The target was a RiboL-PSP-HEPN domain-containing protein from Alphaproteobacteria, possibly represented here by a single domain.

Target sequence: MEEKDIADFMLKASKFEFFLVNRDASLAHTNAVGGLIVITGVNWTRVAQRVEANFPFHSFDFASSGFEIFAQTAPQYLVIKHDGRLGWDCDNEPIASWDWLLSRSYAQLRNNVAHGNKHQMPAPFTYDRTARFLPAGIALMNFIANRVFSEIDWDTPIFS

Starting minibinder sequence: MKELTFEEFVDEFLKVLKEDGAEDFIKIVKELKKKYDESDKSEEEKLLAFMELAYLYYSFFKN

The two are predicted to dock like this:
């Protein structure tokens, strides 16, 4: 059940990120792999520039956005402690720009989800903490797709 | 080569997956290709769907 929510978020995040790079190739990181040019990720700084141009960060109404938690705190990230065991840490610096919100809060959430999909996460990783960020991640995806890129139908299932 | 056909894209993607040892993903790609070959979707629709599948693999499953 809870693993289903993580998997559903991961698929939605993948679809969101592909939507961005398909809409505008300048938002993509690419690499050549075999006979393919592969999109390997999103340039979050360029996405943040598009968001900033339409919705300046310092005047944005985060309280009504559905993703205020991303501006207040970043999701935890894995570290290797001095004894060699895995643990969790977090960045205590305030989120002060769309670039930081996307590259530190959103990107960390999707990385935490990807690690959870591999089901070898250390004990400090908890579904409950990640699950508190999942609705905010979906709200952020919808906000960017709908309000910055004017697209309502970005999340059409691969199979239909 | 300017553009790949759907068939060419899937063949190249499967080669990459084989080199990576991604056996579960190879199975998914083959099953989905069979479904799409039997569908009435256009060449462009098929290519877009499998480019998205490749993004899922590279961004969430590889490494």
């Amino acid at each position: 059940m809870e693993e289903k929510d993580i998997a559903d978020f991961m698929l939605k995040a993948s679809k969101f990120e592909f939507f961005l790079v398909n809409r505008d190739a300048s938002l993509a990181h690419t690499n050549a792999v075999g006979g393919l040019i592969v999109i390997t990720g999103v340039n979050w700084t360029r996405v943040a520039q598009r968001v900033e141009a339409n919705f300046p960060f310092h005047s944005f109404d985060f309280a009504s956005s559905g993703f205020e938690i991303f501006a207040q705190t970043a999701p935890q990230y894995l570290v290797i402690k001095h004894d060699g065991r895995l643990g969790w840490d977090c960045d205590n610096e305030p989120i002060a720009s769309w670039d930081w919100l996307l590259s530190r809060s959103y990107a960390q959430l999707r990385n935490n989800v990807a690690h959870g999909n591999k089901h070898q996460m250390p004990a400090p990783f908890t579904y409950d903490r990640t699950a508190r960020f999942l609705p905010a991640g979906i709200a952020l995806m919808n906000f960017i797709a709908n309000r910055v890129f004017s697209e309502i139908d970005w999340d059409t299932p691969i199979f239909s | 080569m300017k553009e790949l056909t759907f068939e060419e894209f899937v063949d190249e993607f499967l080669k990459v997956l084989k080199e990576d040892g991604a056996e579960d993903f190879i199975k998914i790609v083959k099953e989905l290709k069979k479904k799409y070959d039997e569908s009435d979707k256009s060449e462009e629709e098929k290519l877009l769907a499998f480019m998205e599948l490749a993004y899922l693999y590279y961004s969430f499953f590889k490494n």

All structures were predicted, and the effect of each change was judged by comparing modelled interfaces rather than by measurement.

The first candidate, L32→Y/Y55→L, was strongly disfavored by the calculation. In the starting binder, L32 rested against target F159, while Y55 hydrogen-bonded to target E17 and packed against E17, F18, I39 and G41. Leucine offers neither a ring nor a hydroxyl, which may have mattered, but the candidate could not be placed reliably on the target and neither substitution was tested alone.

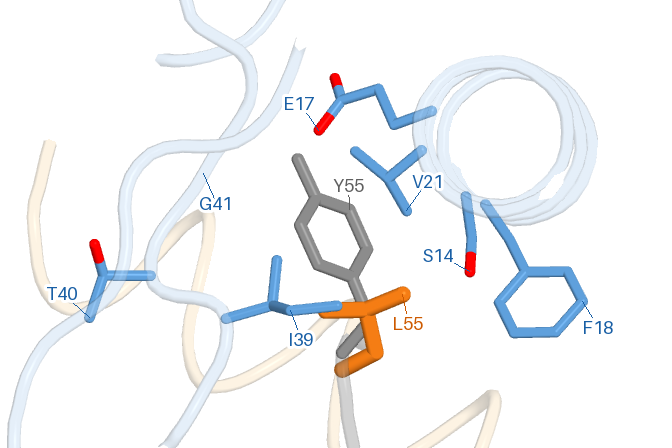
Y55→L near target E17, F18 and I39, with the old side chain in gray, the new one in orange and target residues in blue. Dashes in these pictures mark polar contacts in a single prediction; the discussion ignores those that don't recur across predictions.

With K2→Q/V16→I, the modelled interaction became stronger. Binder K2 had lacked a stable partner, whereas glutamine hydrogen-bonded to the backbone of target I37. Isoleucine, one carbon larger than valine, kept the contact with target V33 and also reached L36. Either gain could have outweighed the loss of the binder's Y55 contact with target G41 and its S59 backbone bond to target R110. This candidate became the parent sequence.

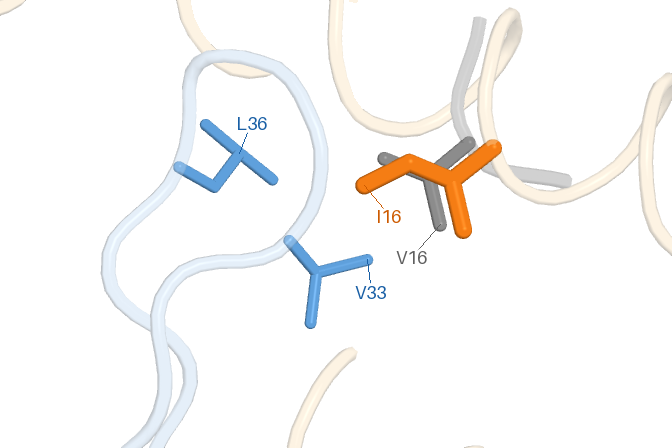
V16→I beside target V33 and L36.

E52→N/Y55→L ranked far lower than the new parent and yielded no dependable binding arrangement. Binder E52 had formed a salt bridge with target K15 and packed against F18 and I158, a role that the shorter, neutral asparagine would struggle to fill. Both candidates containing L55 had now lost a defined pose, which suggested that leucine was a poor replacement for the tyrosine.

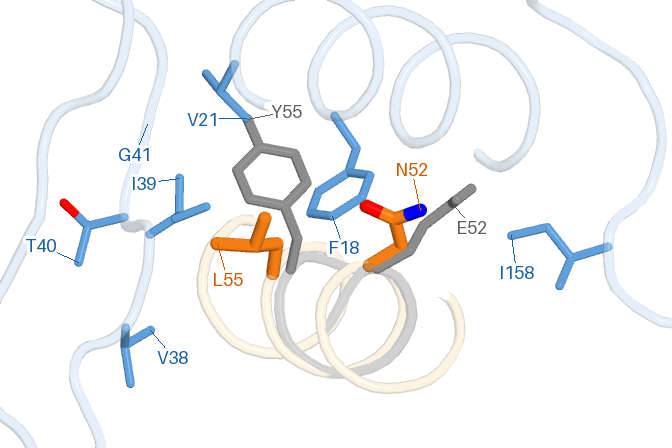
Y55→L/E52→N overlaid on the earlier design's pose, near target F18, I39 and I158.

I16→V/F61→W left the ranking essentially unchanged. Valine again touched target V33 without reaching L36, and binder residue 61 exchanged its packing on target M10 for a backbone hydrogen bond to K118. Binder S59 also gained hydrogen bonds to target T40 and R110, so gains and losses may have balanced. The parent sequence was retained.

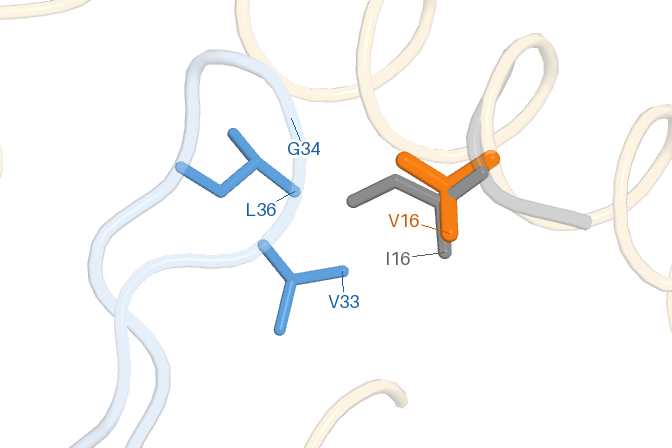
I16→V beside target V33 and L36.

Q2→Y/I16→V/S59→D was a much poorer predicted binder, with no trustworthy pose. Tyrosine replaced the glutamine that had bonded to the backbone of target I37, and aspartate introduced a charge where binder S59 had only grazed target T40 and R110. Since V16 had been tolerated before, the other substitutions were the likelier causes. A carboxylate may have been costly to bury, even near an arginine.

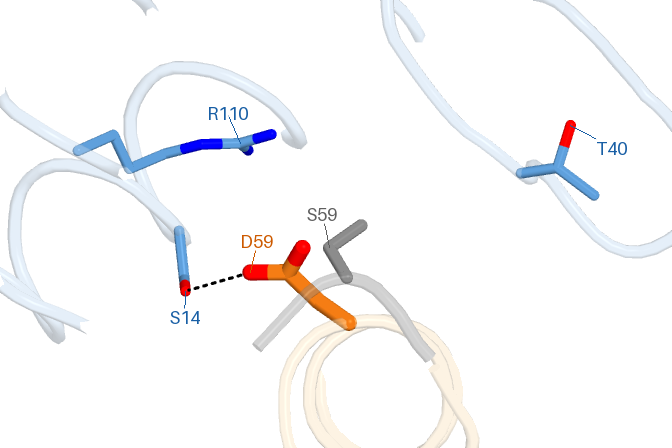
S59→D near target S14, T40 and R110.

The calculation also weighed F9→I/L48→K/F61→S, and strongly disfavored it. Binder F9, L48 and F61 had packed against target L36, F18 and M10, respectively. Making these hydrophobic side chains smaller, charged or polar plausibly weakened several parts of the interface at once, although no reliable complex emerged to show how.

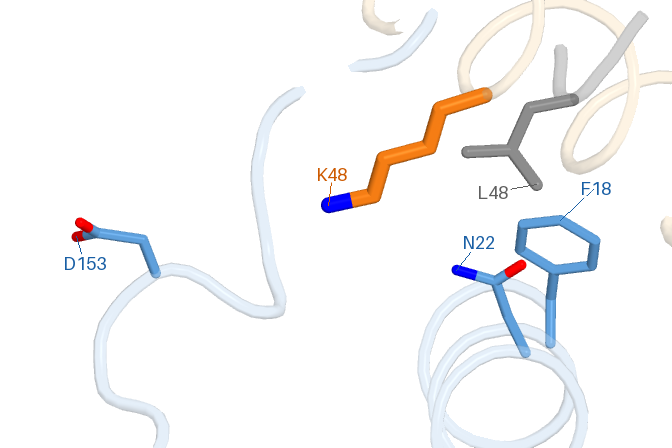
L48→K near target F18, N22 and D153.

F9→M/Y55→F ranked lower than the parent. Methionine still met target L36, and phenylalanine preserved the ring's packing against target E17, F18 and I39, but without a hydroxyl it could not hydrogen-bond to E17. Binder E12 and Y36 also lost their bonds to the backbones of target G35 and I158. A ring at position 55 thus appeared sufficient to hold a pose, while the missing polar contacts may have explained the decline.

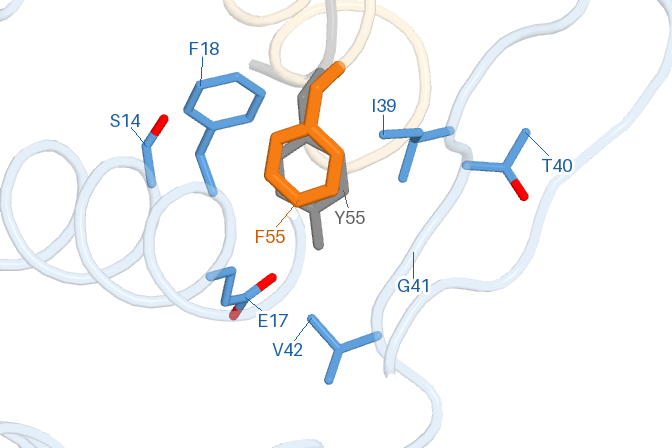
Y55→F among target E17, F18, I39 and G41.

For F9→Y/Y55→H, the modelled interaction was weaker. Binder Y9 remained on target L36. Histidine hydrogen-bonded to target E17 and the backbone of I39 and touched S14, but no longer packed against F18. Keeping a bond to E17 was therefore not enough in this candidate, perhaps because the smaller ring covered less hydrophobic surface or because the hydroxyl at position 9 carried its own cost.

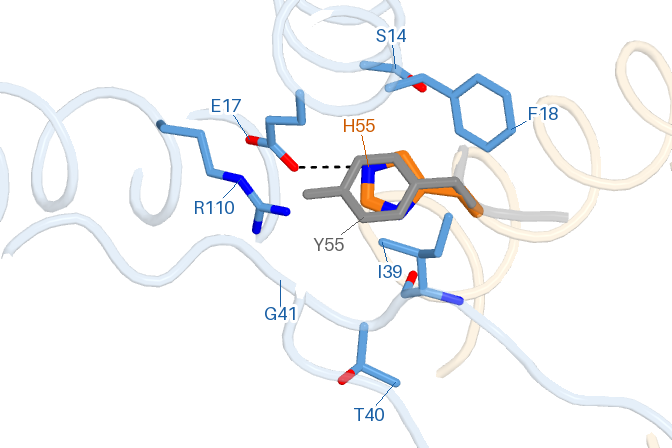
Y55→H among target S14, E17, F18 and I39.

Y58→W/S59→N was strongly favored by the calculation. Binder Y58 had packed only against target V38, whereas the broader indole spanned V33, V38 and T40. Where serine had made little contact, asparagine hydrogen-bonded to the backbone of target I39 and packed against T40, while its own backbone bonded to target R110. Binder F60 also reached target E17, and the backbone of binder K62 bonded to target K118. The pair seemed well suited to the target's strand residues, which offered both nonpolar side chains and an accessible backbone. Both substitutions entered the parent sequence.

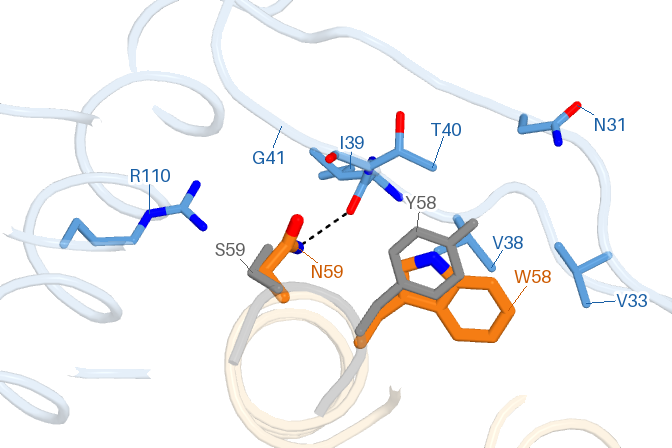
Y58→W/S59→N beside target V33, V38, I39, T40 and R110.

E52→F/F61→I proved a poorer predicted binder than this parent. Phenylalanine at position 52 touched more of the target, including S14, K15, F18, I158 and F159, but gave up the salt bridge to K15. Binder I61 lost the packing on target M10, and binder L56 left target L11. The added nonpolar contact apparently did not compensate for these losses.

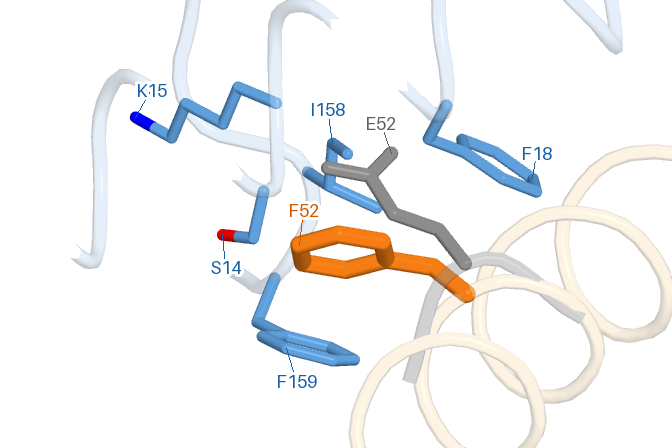
E52→F among target K15, F18, I158 and F159.

Q2→E/F9→V/F13→D ranked far below the parent, and its placement on the target was uncertain. Unlike glutamine, glutamate could not donate a side-chain hydrogen bond to the backbone of target I37. Valine shortened the binder residue that had packed on target L36. Binder F13 had only brushed L36, so aspartate there may instead have disturbed the binder's own hydrophobic packing.

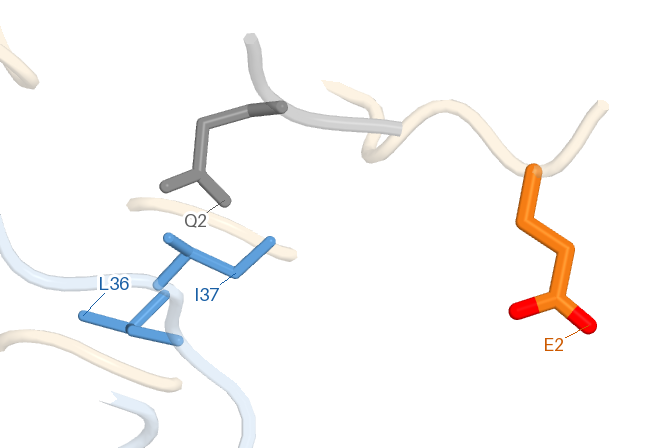
Q2→E overlaid on the earlier design's pose, near target L36 and I37.

N59→A/K62→R weakened the modelled interaction. Alanine kept the backbone bond to target R110, which needs no particular side chain, but lost the bond to target I39 and the packing on T40. Binder W58 also lost contact with T40, and R62 no longer bonded to target K118. The result was consistent with a contribution from the asparagine amide, though position 62 may have shared responsibility.

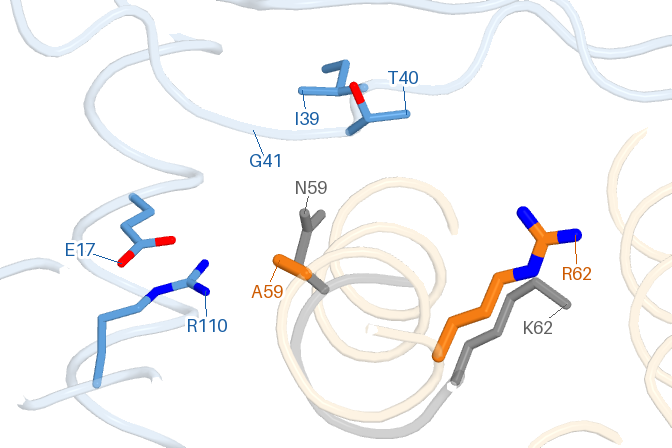
N59→A/K62→R with target I39, T40 and R110.

L4→V/N59→W was heavily disfavored and gave no credible pose. Binder L4 had made only marginal contact with target G35 and L36, which left position 59 as the more probable cause. Tryptophan was presumably too bulky for the space that asparagine occupied between target I39, T40 and R110.

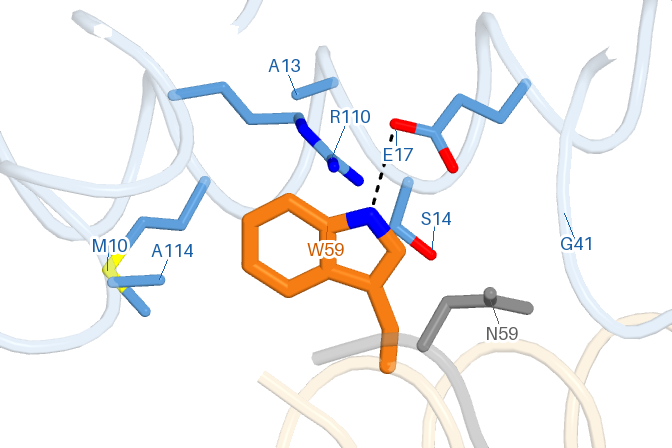
N59→W near target S14, E17, G41 and R110.

Q2→K/N59→S, which restored two starting residues, ranked much lower. Lysine lost the bond to target I37, and serine kept only the backbone bond to target R110. Binder W58 again lost target T40. Tryptophan at position 58 was thus insufficient to sustain the ranking when both amides were removed, and its fit may have depended partly on its neighbor N59.

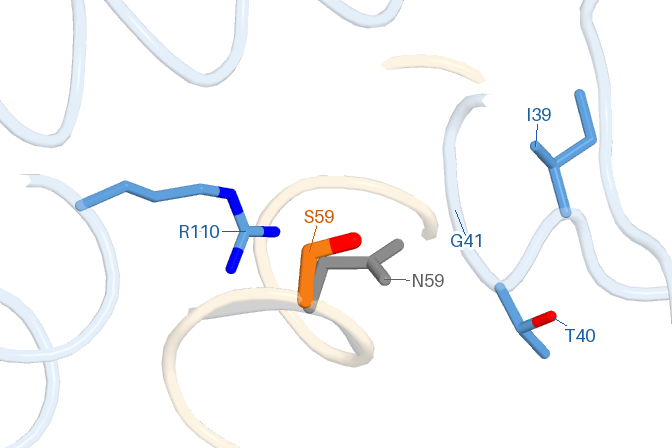
N59→S beside target I39, T40 and R110.

With L56→Q/N59→S, the modelled interaction became much weaker. Binder L56 had packed against target L11 and S14, which the polar glutamine scarcely reached. Serine again lacked the contacts with target I39 and T40, and binder W58, F61 and K62 lost their contacts with target T40, M10 and K118, respectively. The recurrence of a large decline with S59 pointed to the value of asparagine, without isolating it.

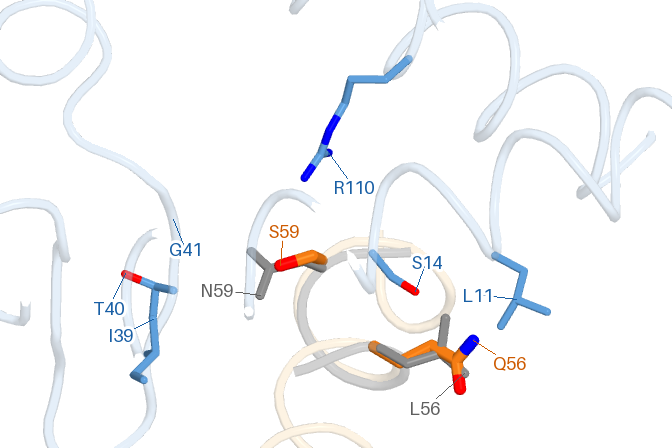
N59→S/L56→Q with target L11, S14, I39 and T40.

M51→L/E52→Q/K62→L was disfavored by the calculation. Binder L51 still packed against target F18, and Q52 kept the contacts with target F18 and I158 but could not form the salt bridge to K15. Binder L62 lost the backbone bond to target K118, and W58 lost target T40. Because glutamine is close to glutamate in shape, the missing charge was a plausible part of the cost.

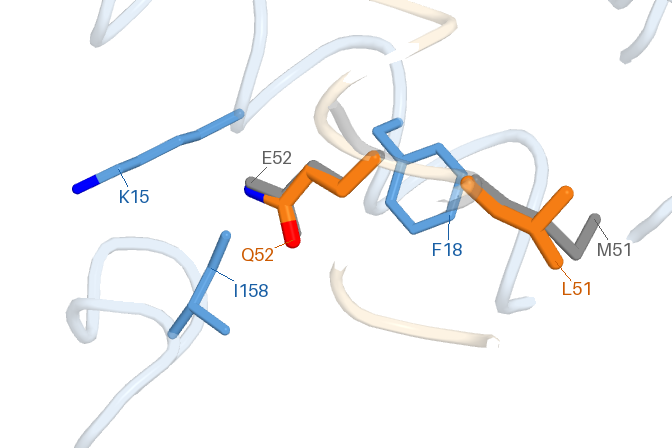
E52→Q/M51→L beside target K15, F18 and I158.

L32→E/A54→L/F61→M was a better predicted binder. Binder E32 remained against target F159, and M61 packed on target M10 as phenylalanine had. Binder L54 came into slight contact with target L36 and V38, which alanine had not reached, while I16 lost target L36. These small shifts did not clearly explain the improvement. All three substitutions were carried into the parent sequence.

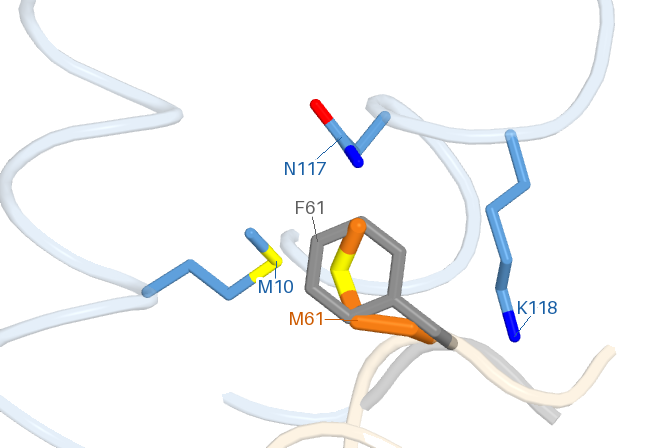
F61→M near target M10, N117 and K118.

E52→F/W58→E/M61→I ranked far lower than that parent. As before, binder F52 gained packing at the expense of the salt bridge to target K15, and I61 left target M10. Binder E58 touched target V38 and T40 but lost V33, and it placed a charge on a largely nonpolar surface. Binder E32, Y36 and L56 also lost contacts. The decline was larger than with the earlier F52/I61 pair, which implicated the loss of tryptophan, although the parents differed.

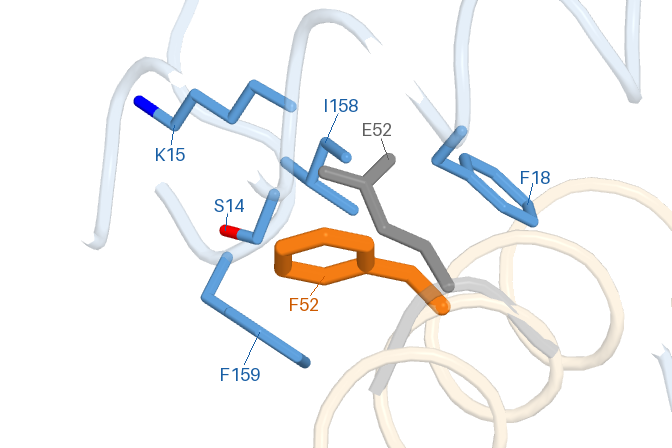
E52→F among target S14, K15, F18, I158 and F159.

The best design therefore carried K2→Q/V16→I/L32→E/A54→L/Y58→W/S59→N/F61→M. It ranked far above the starting binder, and its interface was predicted with confidence.

Final sequence: MQELTFEEFVDEFLKILKEDGAEDFIKIVKEEKKKYDESDKSEEEKLLAFMELLYLYWNFMKN

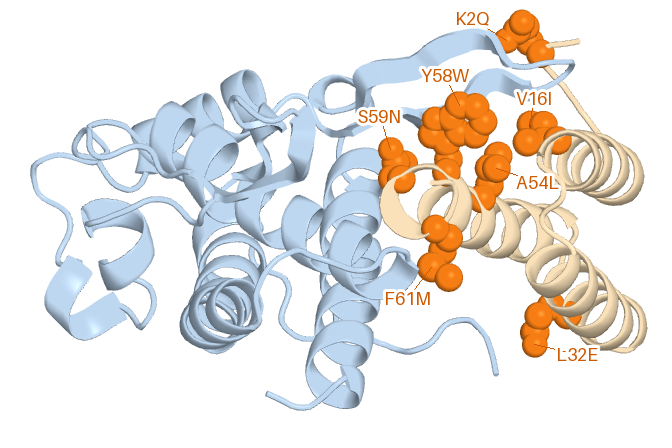
The final complex, with the target in pale blue, the binder in pale orange and side chains that differ from the start as orange spheres.

Overall, the predictions favored an interface carried by the binder's third helix, although substitutions were always tested in combination and individual roles remained inferences. At its center, they favored tyrosine at position 55, both to cover target F18 and I39 and to hydrogen-bond to E17. Next to it, they favored a broad aromatic residue at 58 over target V33, V38 and T40, and asparagine at 59 to bond to the backbone of target I39. Glutamate at 52, paired with target K15, was preferred to every neutral replacement tried.

Around this center, the favored designs kept hydrophobic binder residues at 48 and 51 against target F18, at 56 against target L11, and at 60 and 61 against target M10. At the edge, they placed binder F9 and I16 on target L36 and V33, and Q2 beside target I37. The predictions argued against leucine at 55, against shrinking, greatly enlarging or charging residue 59, against giving up the salt bridge for extra packing, and against polar or charged replacements for the hydrophobic residues at 13, 48, 56 and 58.